# Nanobody mutations at a cytoskeletal protein interface

The target was a bacterial polymer-forming cytoskeletal protein.

Target sequence: MADKRADGDIIAFLGRGTEFDGKLIIKGSIRIDGEFKGEILGSGTLIIGEGANVEADIAVDNLLIFGGVKGNCHIGERVEICSTGKLVGNLKTPAFIVQEGATFDGDCQMGSKTARESLEEG

Starting nanobody, numbered sequentially along the chain: QVQLQESGGGLVEAGGSLRLSCLGSGLITSYIIVGWFRQAPGKEREFVASIEIYTGITNYADSVKGRFTISRDNAKNTVYLQMSSLKPEDTAVYYCAGKRVGKRSVWGQGTQVTVSS

Predicted complex (target, then binder):
Amino acid sequence: MADKRADGDIIAFLGRGTEFDGKLIIKGSIRIDGEFKGEILGSGTLIIGEGANVEADIAVDNLLIFGGVKGNCHIGERVEICSTGKLVGNLKTPAFIVQEGATFDGDCQMGSKTARESLEEG
Amino acid sequence: QVQLQESGGGLVEAGGSLRLSCLGSGLITSYIIVGWFRQAPGKEREFVASIEIYTGITNYADSVKGRFTISRDNAKNTVYLQMSSLKPEDTAVYYCAGKRVGKRSVWGQGTQVTVSS
Repeated sequence: MADKRADGDIIAFLGRGTEFDGKLIIKGSIRIDGEFKGEILGSGTLIIGEGANVEADIAVDNLLIFGGVKGNCHIGERVEICSTGKLVGNLKTPAFIVQEGATFDGDCQMGSKTARESLEEG
Repeated sequence: QVQLQESGGGLVEAGGSLRLSCLGSGLITSYIIVGWFRQAPGKEREFVASIEIYTGITNYADSVKGRFTISRDNAKNTVYLQMSSLKPEDTAVYYCAGKRVGKRSVWGQGTQVTVSS
């Protein structure tokens, strides 16, 4: 079954050696190989390349981690931490894959929550 | 700091229409879910409608389906609740609520809607 909708169609690339502090709104696939701090929000796929250092609150459909991520993640479809990847923080996602060698330090809440349930959480 | 402001409430005859507005700093750019709840006197607060800001996916309580529409206006940083075919049982204080990643939900102060027969 085809499940790699946007992996080959990267619409933006923040290369190694770049440093951003702010809010990134995405539609589609974006890859970050540099340093990012702030918020990453939208629909689509976010790829954190090996060597990247991202400190952000993240809400996207799919998150693929080869580098370092610190922050809270609210993911609509799937998170995968690849063998070189590291995630520190709290994660809400219906699907969570951790490859051999990956690091995860935090809490993961799995299962679908409705928008109503998310709003009612105090 | 954290403020959502509802407006557009008032007195309307049964069968009429009202549009409620929810305005807040960063409502379209910082929140991932925005919704409306209502509370009638002596009753518990109940869900009315929600919109997922970045996907556009909406959800409605059964009691309002077909009569109420939630929408957003990105340019005005505003979420709307268009209420049509209003009934006396729609009388309540209507609250806007918003969710940001990793933070507690934010609630407005409410706007009164009164539907007279």

All structures and outcomes here were computed, and none was tested experimentally.

## The target's helix and strands

The first design carried S50Q in CDR2, where Ser50 had only grazed Ala115 and Leu119 on the target helix. Predicted binding was much weaker than for the starting sequence. The complex could not be modelled reliably; glutamine may have been too long for the space.

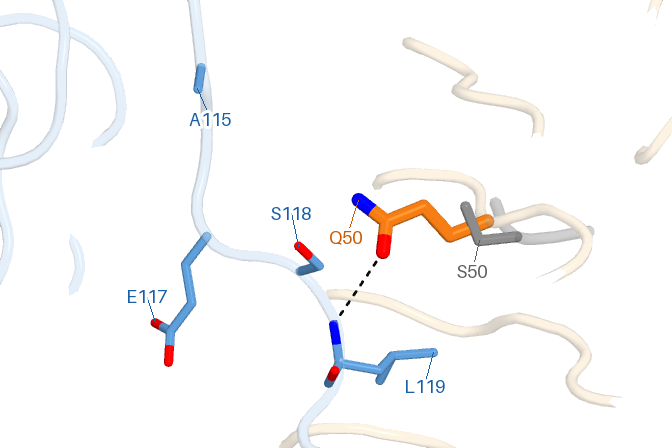
S50Q near target Ala115 and Leu119, with the old side chain gray, the new one orange and target residues blue. Dashes in these pictures mark polar contacts in a single prediction; the text goes by what most predictions agree on, which may be fewer bonds.

Design 2 combined V101I and S105A in CDR3. Val101 had rested on target strand residues Asp57, Asn72 and His74, while Ser105 had hydrogen-bonded to the target backbone at Leu119 and Glu121. The pair greatly weakened predicted binding. No dependable placement emerged, and neither mutation could be singled out.

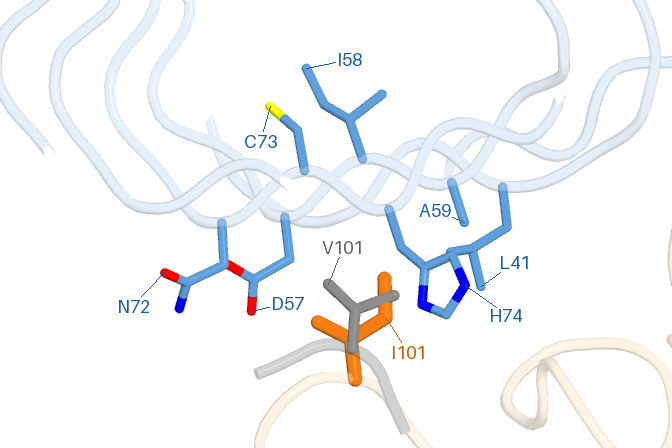
V101I beside target Asp57, Asn72 and His74.

In design 3, S50T replaced the serine lying loosely against target Ala115 and Leu119. Predicted binding was stronger, and this became the parent sequence for subsequent mutations. Thr50 packed against target Ala115 and Arg116, and binder Val101 gained contact with target Ala59. The added methyl group probably filled a small gap that could not hold glutamine.

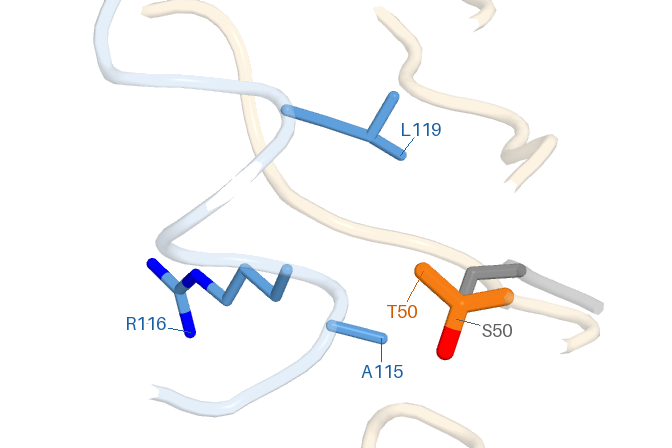
S50T beside target Ala115, Arg116 and Leu119.

Design 4 paired G98S with V101I in CDR3. Gly98 had skimmed target Leu119, and Val101 had touched target Asp57, Ala59, Asn72 and His74. Binding was predicted to be much weaker. Ser98 still hardly reached the helix, while Ile101 gained target Ile58 and lost His74. Extra bulk at either position could have shifted the loop.

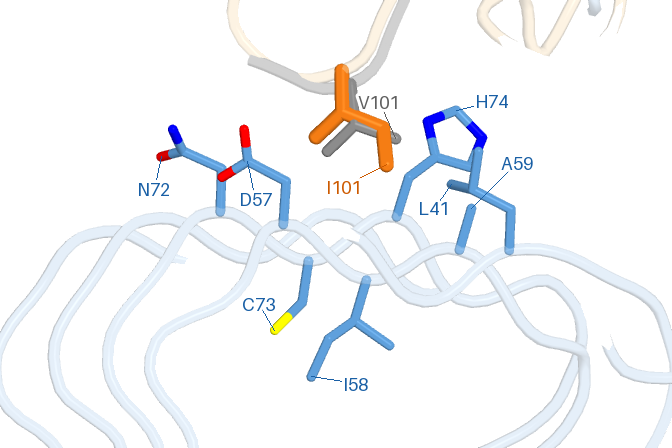
V101I among target Asp57, Ile58, Ala59, Asn72 and His74.

Design 5, I32V, shortened a CDR1 side chain that lay against target Ala59 and His74. Predicted binding weakened. Valine only brushed those residues, suggesting that isoleucine's extra carbon was needed to reach the strands.

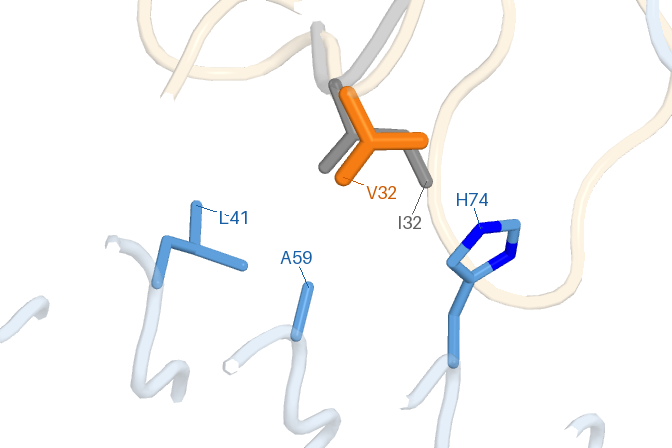
I32V facing target Ala59 and His74.

## CDR3 and the target's C-terminal end

Design 6 introduced S105T, at a serine that touched target Leu119 and hydrogen-bonded to its backbone. Predicted binding was essentially unchanged, so the parent sequence was retained. Thr105 preserved those interactions and added packing and a backbone-to-backbone hydrogen bond with target Gly122. That terminal residue may be too mobile for such contacts to add much.

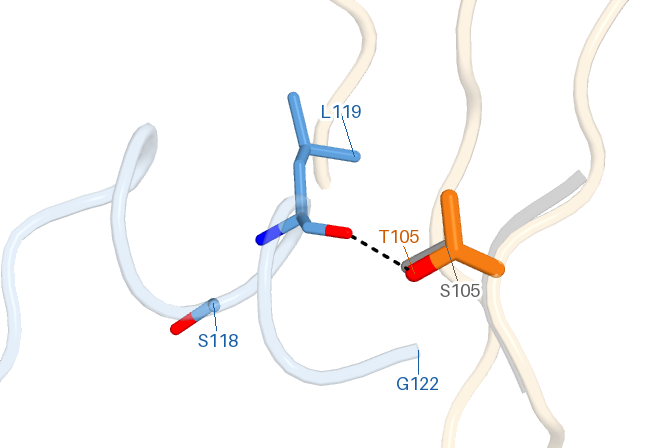
S105T near target Leu119 and Gly122.

G98I and K99R came together in design 7. Gly98 had made glancing contact with target Leu119, and Lys99 had sat near the similarly positive target Lys92. The result was weaker predicted binding. Ile98 gained no real packing. Arg99 hydrogen-bonded to target Ser118 and the Gly122 backbone but stayed near Lys92, and binder Val101 lost target His74. That lost packing may have outweighed the new bonds, though the mutations were not separated.

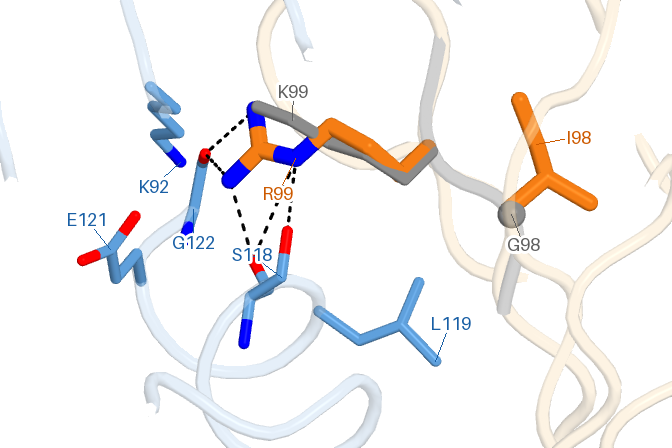
G98I and K99R near target Lys92, Ser118, Leu119 and Gly122.

Design 8 joined K103R to S105T. Lys103 had just reached target Asp57, and Ser105 had held the backbone of target Leu119. Predicted binding strengthened, and both mutations entered the parent sequence alongside S50T. Thr105 kept the hydrogen bond and lay against target Leu119 and Gly122, whereas Arg103 found no consistent partner. Since S105T alone had been neutral, arginine or the combination probably mattered, but the contacts did not explain how.

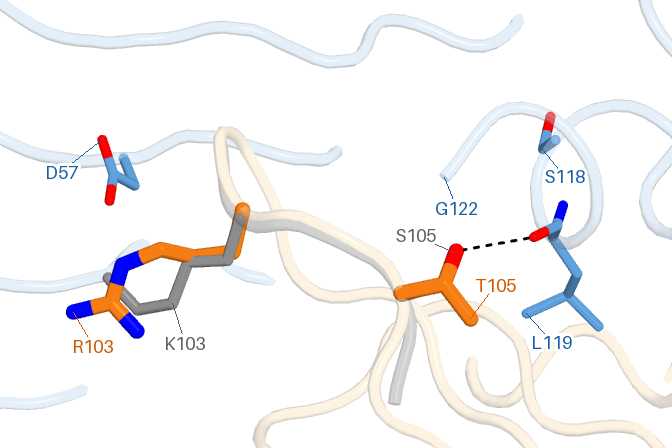
K103R and S105T with target Asp57, Leu119 and Gly122.

Design 9 carried S30D in CDR1 and T105L in CDR3. Ser30 had hydrogen-bonded to target Lys23, and Thr105 to the backbone of target Leu119. Predicted binding was far weaker, and the model gave no trustworthy arrangement. Leucine lacks a hydroxyl for hydrogen bonding, but the new negative charge could also have contributed.

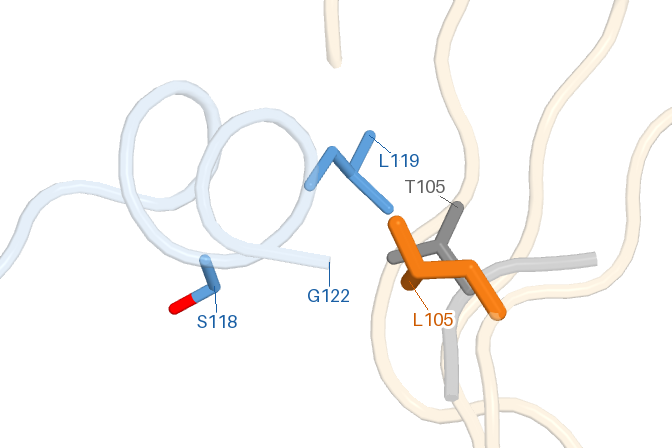
T105L near target Ser118, Leu119 and Gly122.

## The strand surface and flanking contacts

In design 10, Y54N removed a CDR2 aromatic ring that covered target Ile25, Leu41 and Gly42. This made predicted binding much weaker. Of that patch, Asn54 reached only Gly42. Elsewhere, binder Val101 lost target Cys73, and binder Lys99 was no longer near target Lys92. A short polar amide was probably a poor cover for hydrophobic side chains.

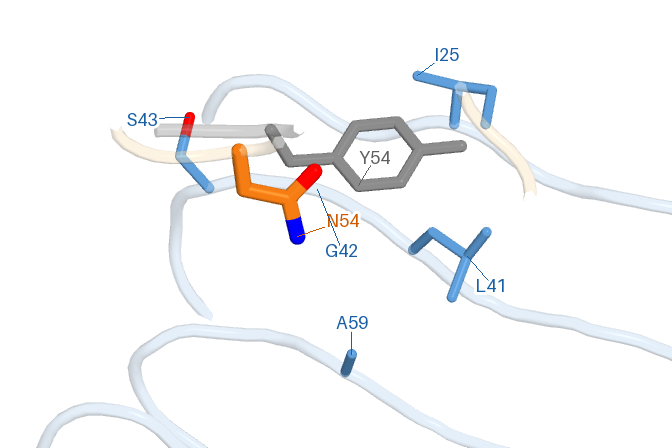
Y54N over target Ile25, Leu41 and Gly42.

Design 11 tested V101I alone. In the parent sequence, Val101 nestled among target Asp57, Ile58, Ala59, Asn72, Cys73 and His74. Much weaker binding was predicted. Isoleucine lost target Cys73 and His74, suggesting that even one extra carbon prevented proper seating. This agreed with both earlier designs containing V101I.

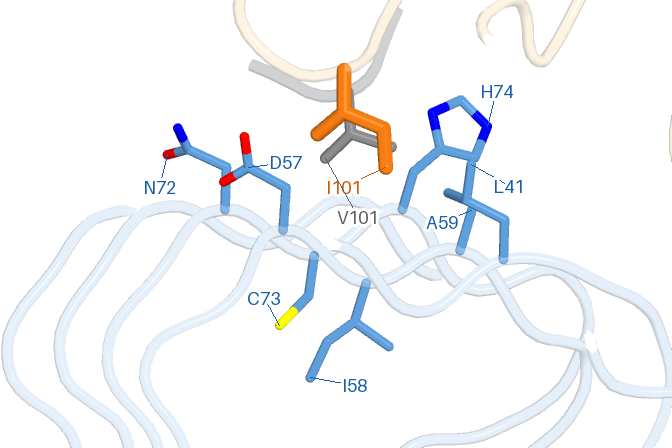
V101I against target Asp57 to Ala59 and Asn72 to His74.

Design 12 made R104W in CDR3, where arginine had leaned on target Gly122. Predicted binding weakened sharply. With no reliable model of the complex, the cause stayed uncertain; a rigid, bulky ring may have fitted poorly where a flexible, charged chain had been.

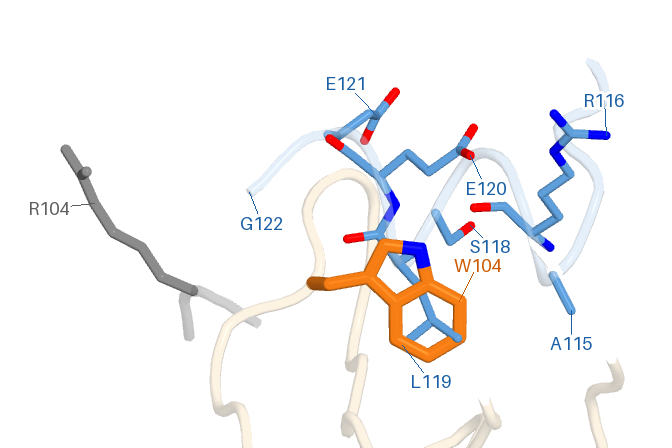
R104W laid onto the parent's pose, near target Leu119, Glu120, Glu121 and Gly122.

Design 13 combined I32V with the CDR2 mutation E52T. Ile32 had contacted target Ala59 and His74, and Glu52 had grazed target Ala115. Together they gave far weaker predicted binding. Val32 kept only a faint touch on target Ala59, and Thr52 remained marginal. Lost reach at position 32 probably contributed, as before, but E52T was never tested alone.

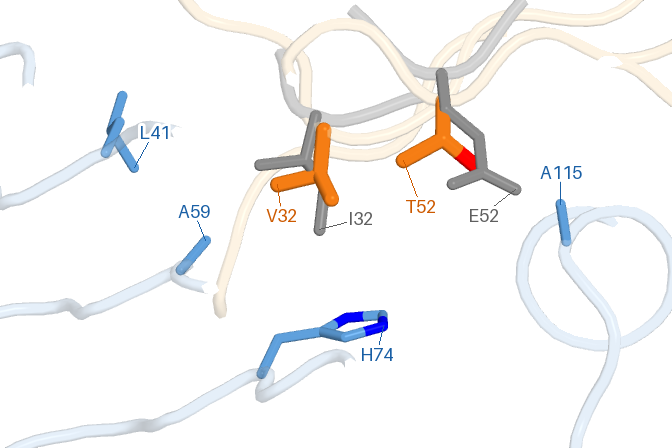
I32V and E52T with target Ala59, His74 and Ala115.

With Y54S, design 14 again replaced the ring lying over target Ile25, Leu41 and Gly42. Predicted binding was much weaker. Like asparagine, serine touched only target Gly42, supporting the inference that this patch needed a large nonpolar surface.

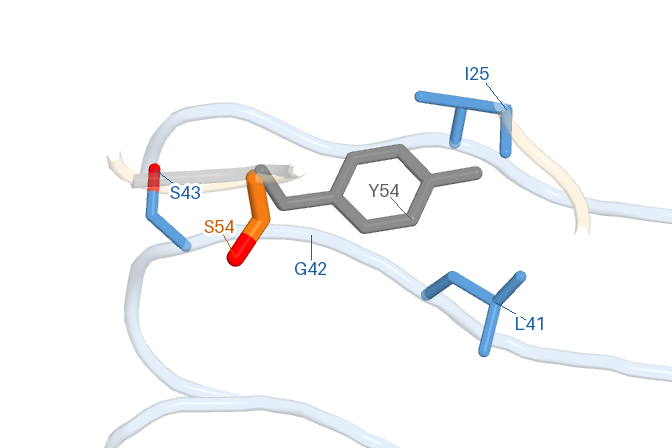
Y54S over target Ile25, Leu41 and Gly42.

## Around the helix and the interface rim

Design 15 paired I33V in CDR1 with G98N in CDR3. Ile33 had packed against target Ala115 and Leu119, and Gly98 had skimmed the latter. The prediction was for much weaker binding. Both new residues kept similar contacts, and binder Arg100 gained a salt bridge to target Glu39, so the contacts offered no explanation. Every design replacing Gly98 had fared worse, perhaps because the loop needed glycine's backbone freedom, but each carried a second mutation.

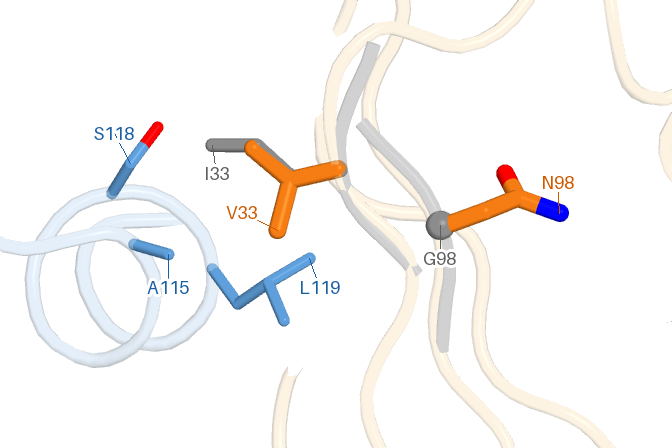
I33V and G98N beside target Ala115, Ser118 and Leu119.

Design 16, T50S, restored serine where Thr50 had rested on target Ala115. Predicted binding became weaker. Ser50 made only light contact with the helix, and binder Val101 lost target Ala59 and Cys73. Threonine's methyl group thus seemed to help seat the nanobody on the strands as well.

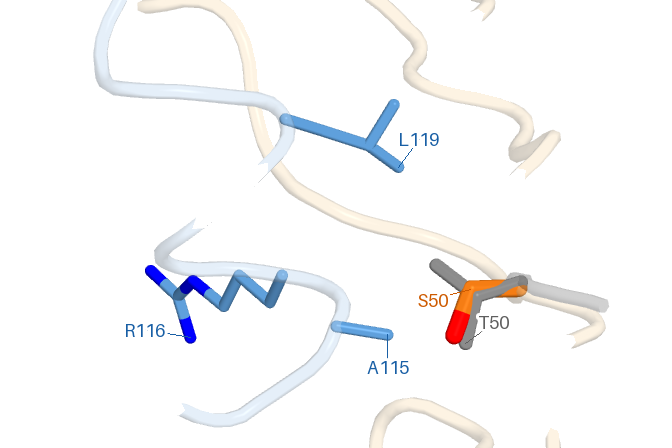
T50S beside target Ala115, Arg116 and Leu119.

Design 17 introduced K99L in CDR3. Lys99 had hydrogen-bonded to the backbone of target Gly122 while lying close to target Lys92. Predicted binding was stronger, and K99L joined the parent sequence. Leu99 gave up the hydrogen bond and packed against target Ser118. Relief of charge repulsion was a likely reason, consistent with the lack of improvement in the arginine-containing design 7.

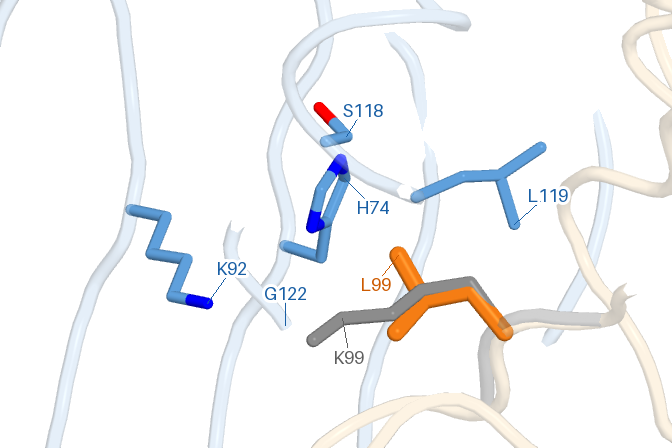
K99L near target Lys92, Ser118 and Gly122.

In design 18, T58M changed a CDR2 residue with no persistent target contact. Predicted binding stayed about level, and the mutation was not kept. Although binder Glu52 settled against target Ala115, Met58 also found no partner, which probably explained its small effect.

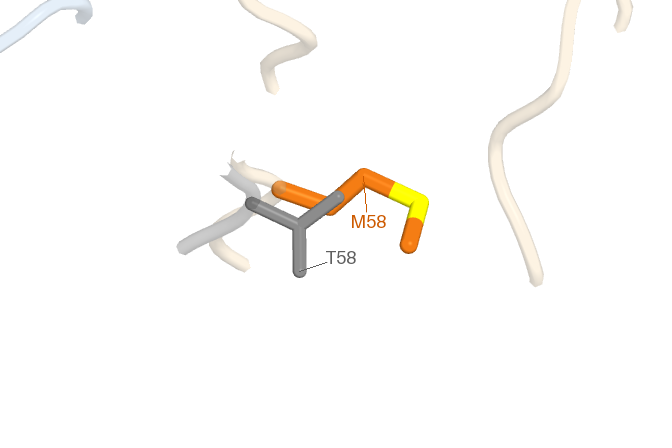
T58M, with no target residue close enough to be drawn.

Design 19 combined S30D and I33V in CDR1. Ser30 had hydrogen-bonded to target Lys23, and Ile33 had lain against target Ala115 and Leu119. Predicted binding came out far weaker. Asp30 formed a salt bridge with target Lys23 but also sat near the negative target Glu39, which gained a salt bridge to binder Arg100. Val33 kept its helix contacts. Charge repulsion or the smaller hydrophobic side chain could have been responsible; neither mutation was tested alone.

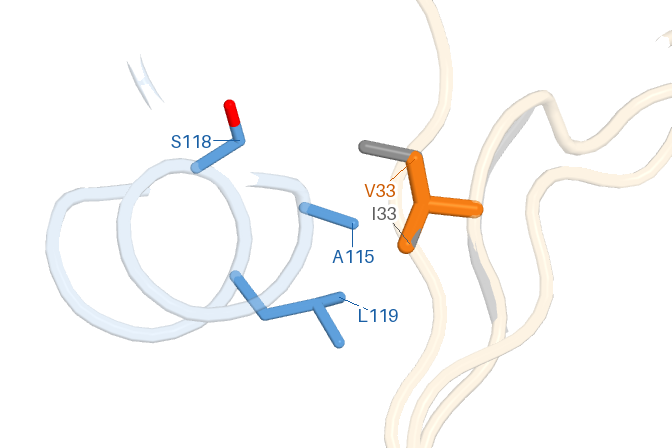
I33V beside target Ala115, Ser118 and Leu119.

## The whole interface

The best sequence was design 17, carrying S50T, K99L, K103R and S105T. Its predicted binding was much stronger than that of the starting nanobody, and its interface was modelled with confidence.

Final sequence: QVQLQESGGGLVEAGGSLRLSCLGSGLITSYIIVGWFRQAPGKEREFVATIEIYTGITNYADSVKGRFTISRDNAKNTVYLQMSSLKPEDTAVYYCAGLRVGRRTVWGQGTQVTVSS

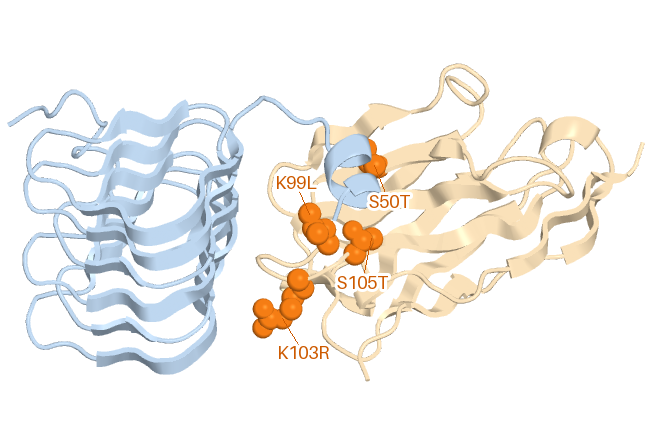
The final complex, with the target pale blue, the binder pale orange and side chains that differ from the start as orange spheres.

On the target's strands, the predictions favored closely fitted hydrophobic side chains: binder Tyr54 over target Ile25 and Leu41, binder Ile32 reaching target Ala59 and His74, and binder Val101 against the target segments Asp57 to Ala59 and Asn72 to His74. Binder Ser30 added a neutral hydrogen bond to target Lys23.

Along the helix, they favored a compact threonine at binder position 50 against target Ala115, and an uncharged leucine at 99 against target Ser118. Binder Ile33 and the unvaried framework residues Phe37 and Phe47 supplied further packing. Serine or threonine at 105 bonded to the backbone of target Leu119, with threonine favored when accompanied by binder Arg103.

The predictions argued against small polar residues at binder position 54, shortening 32, enlarging 101, glutamine at 50, tryptophan at 104 and positive charge beside target Lys92. On the less certain evidence of paired mutations, they also favored leaving binder Ser30, Ile33 and Gly98 unchanged and keeping a hydroxyl at 105.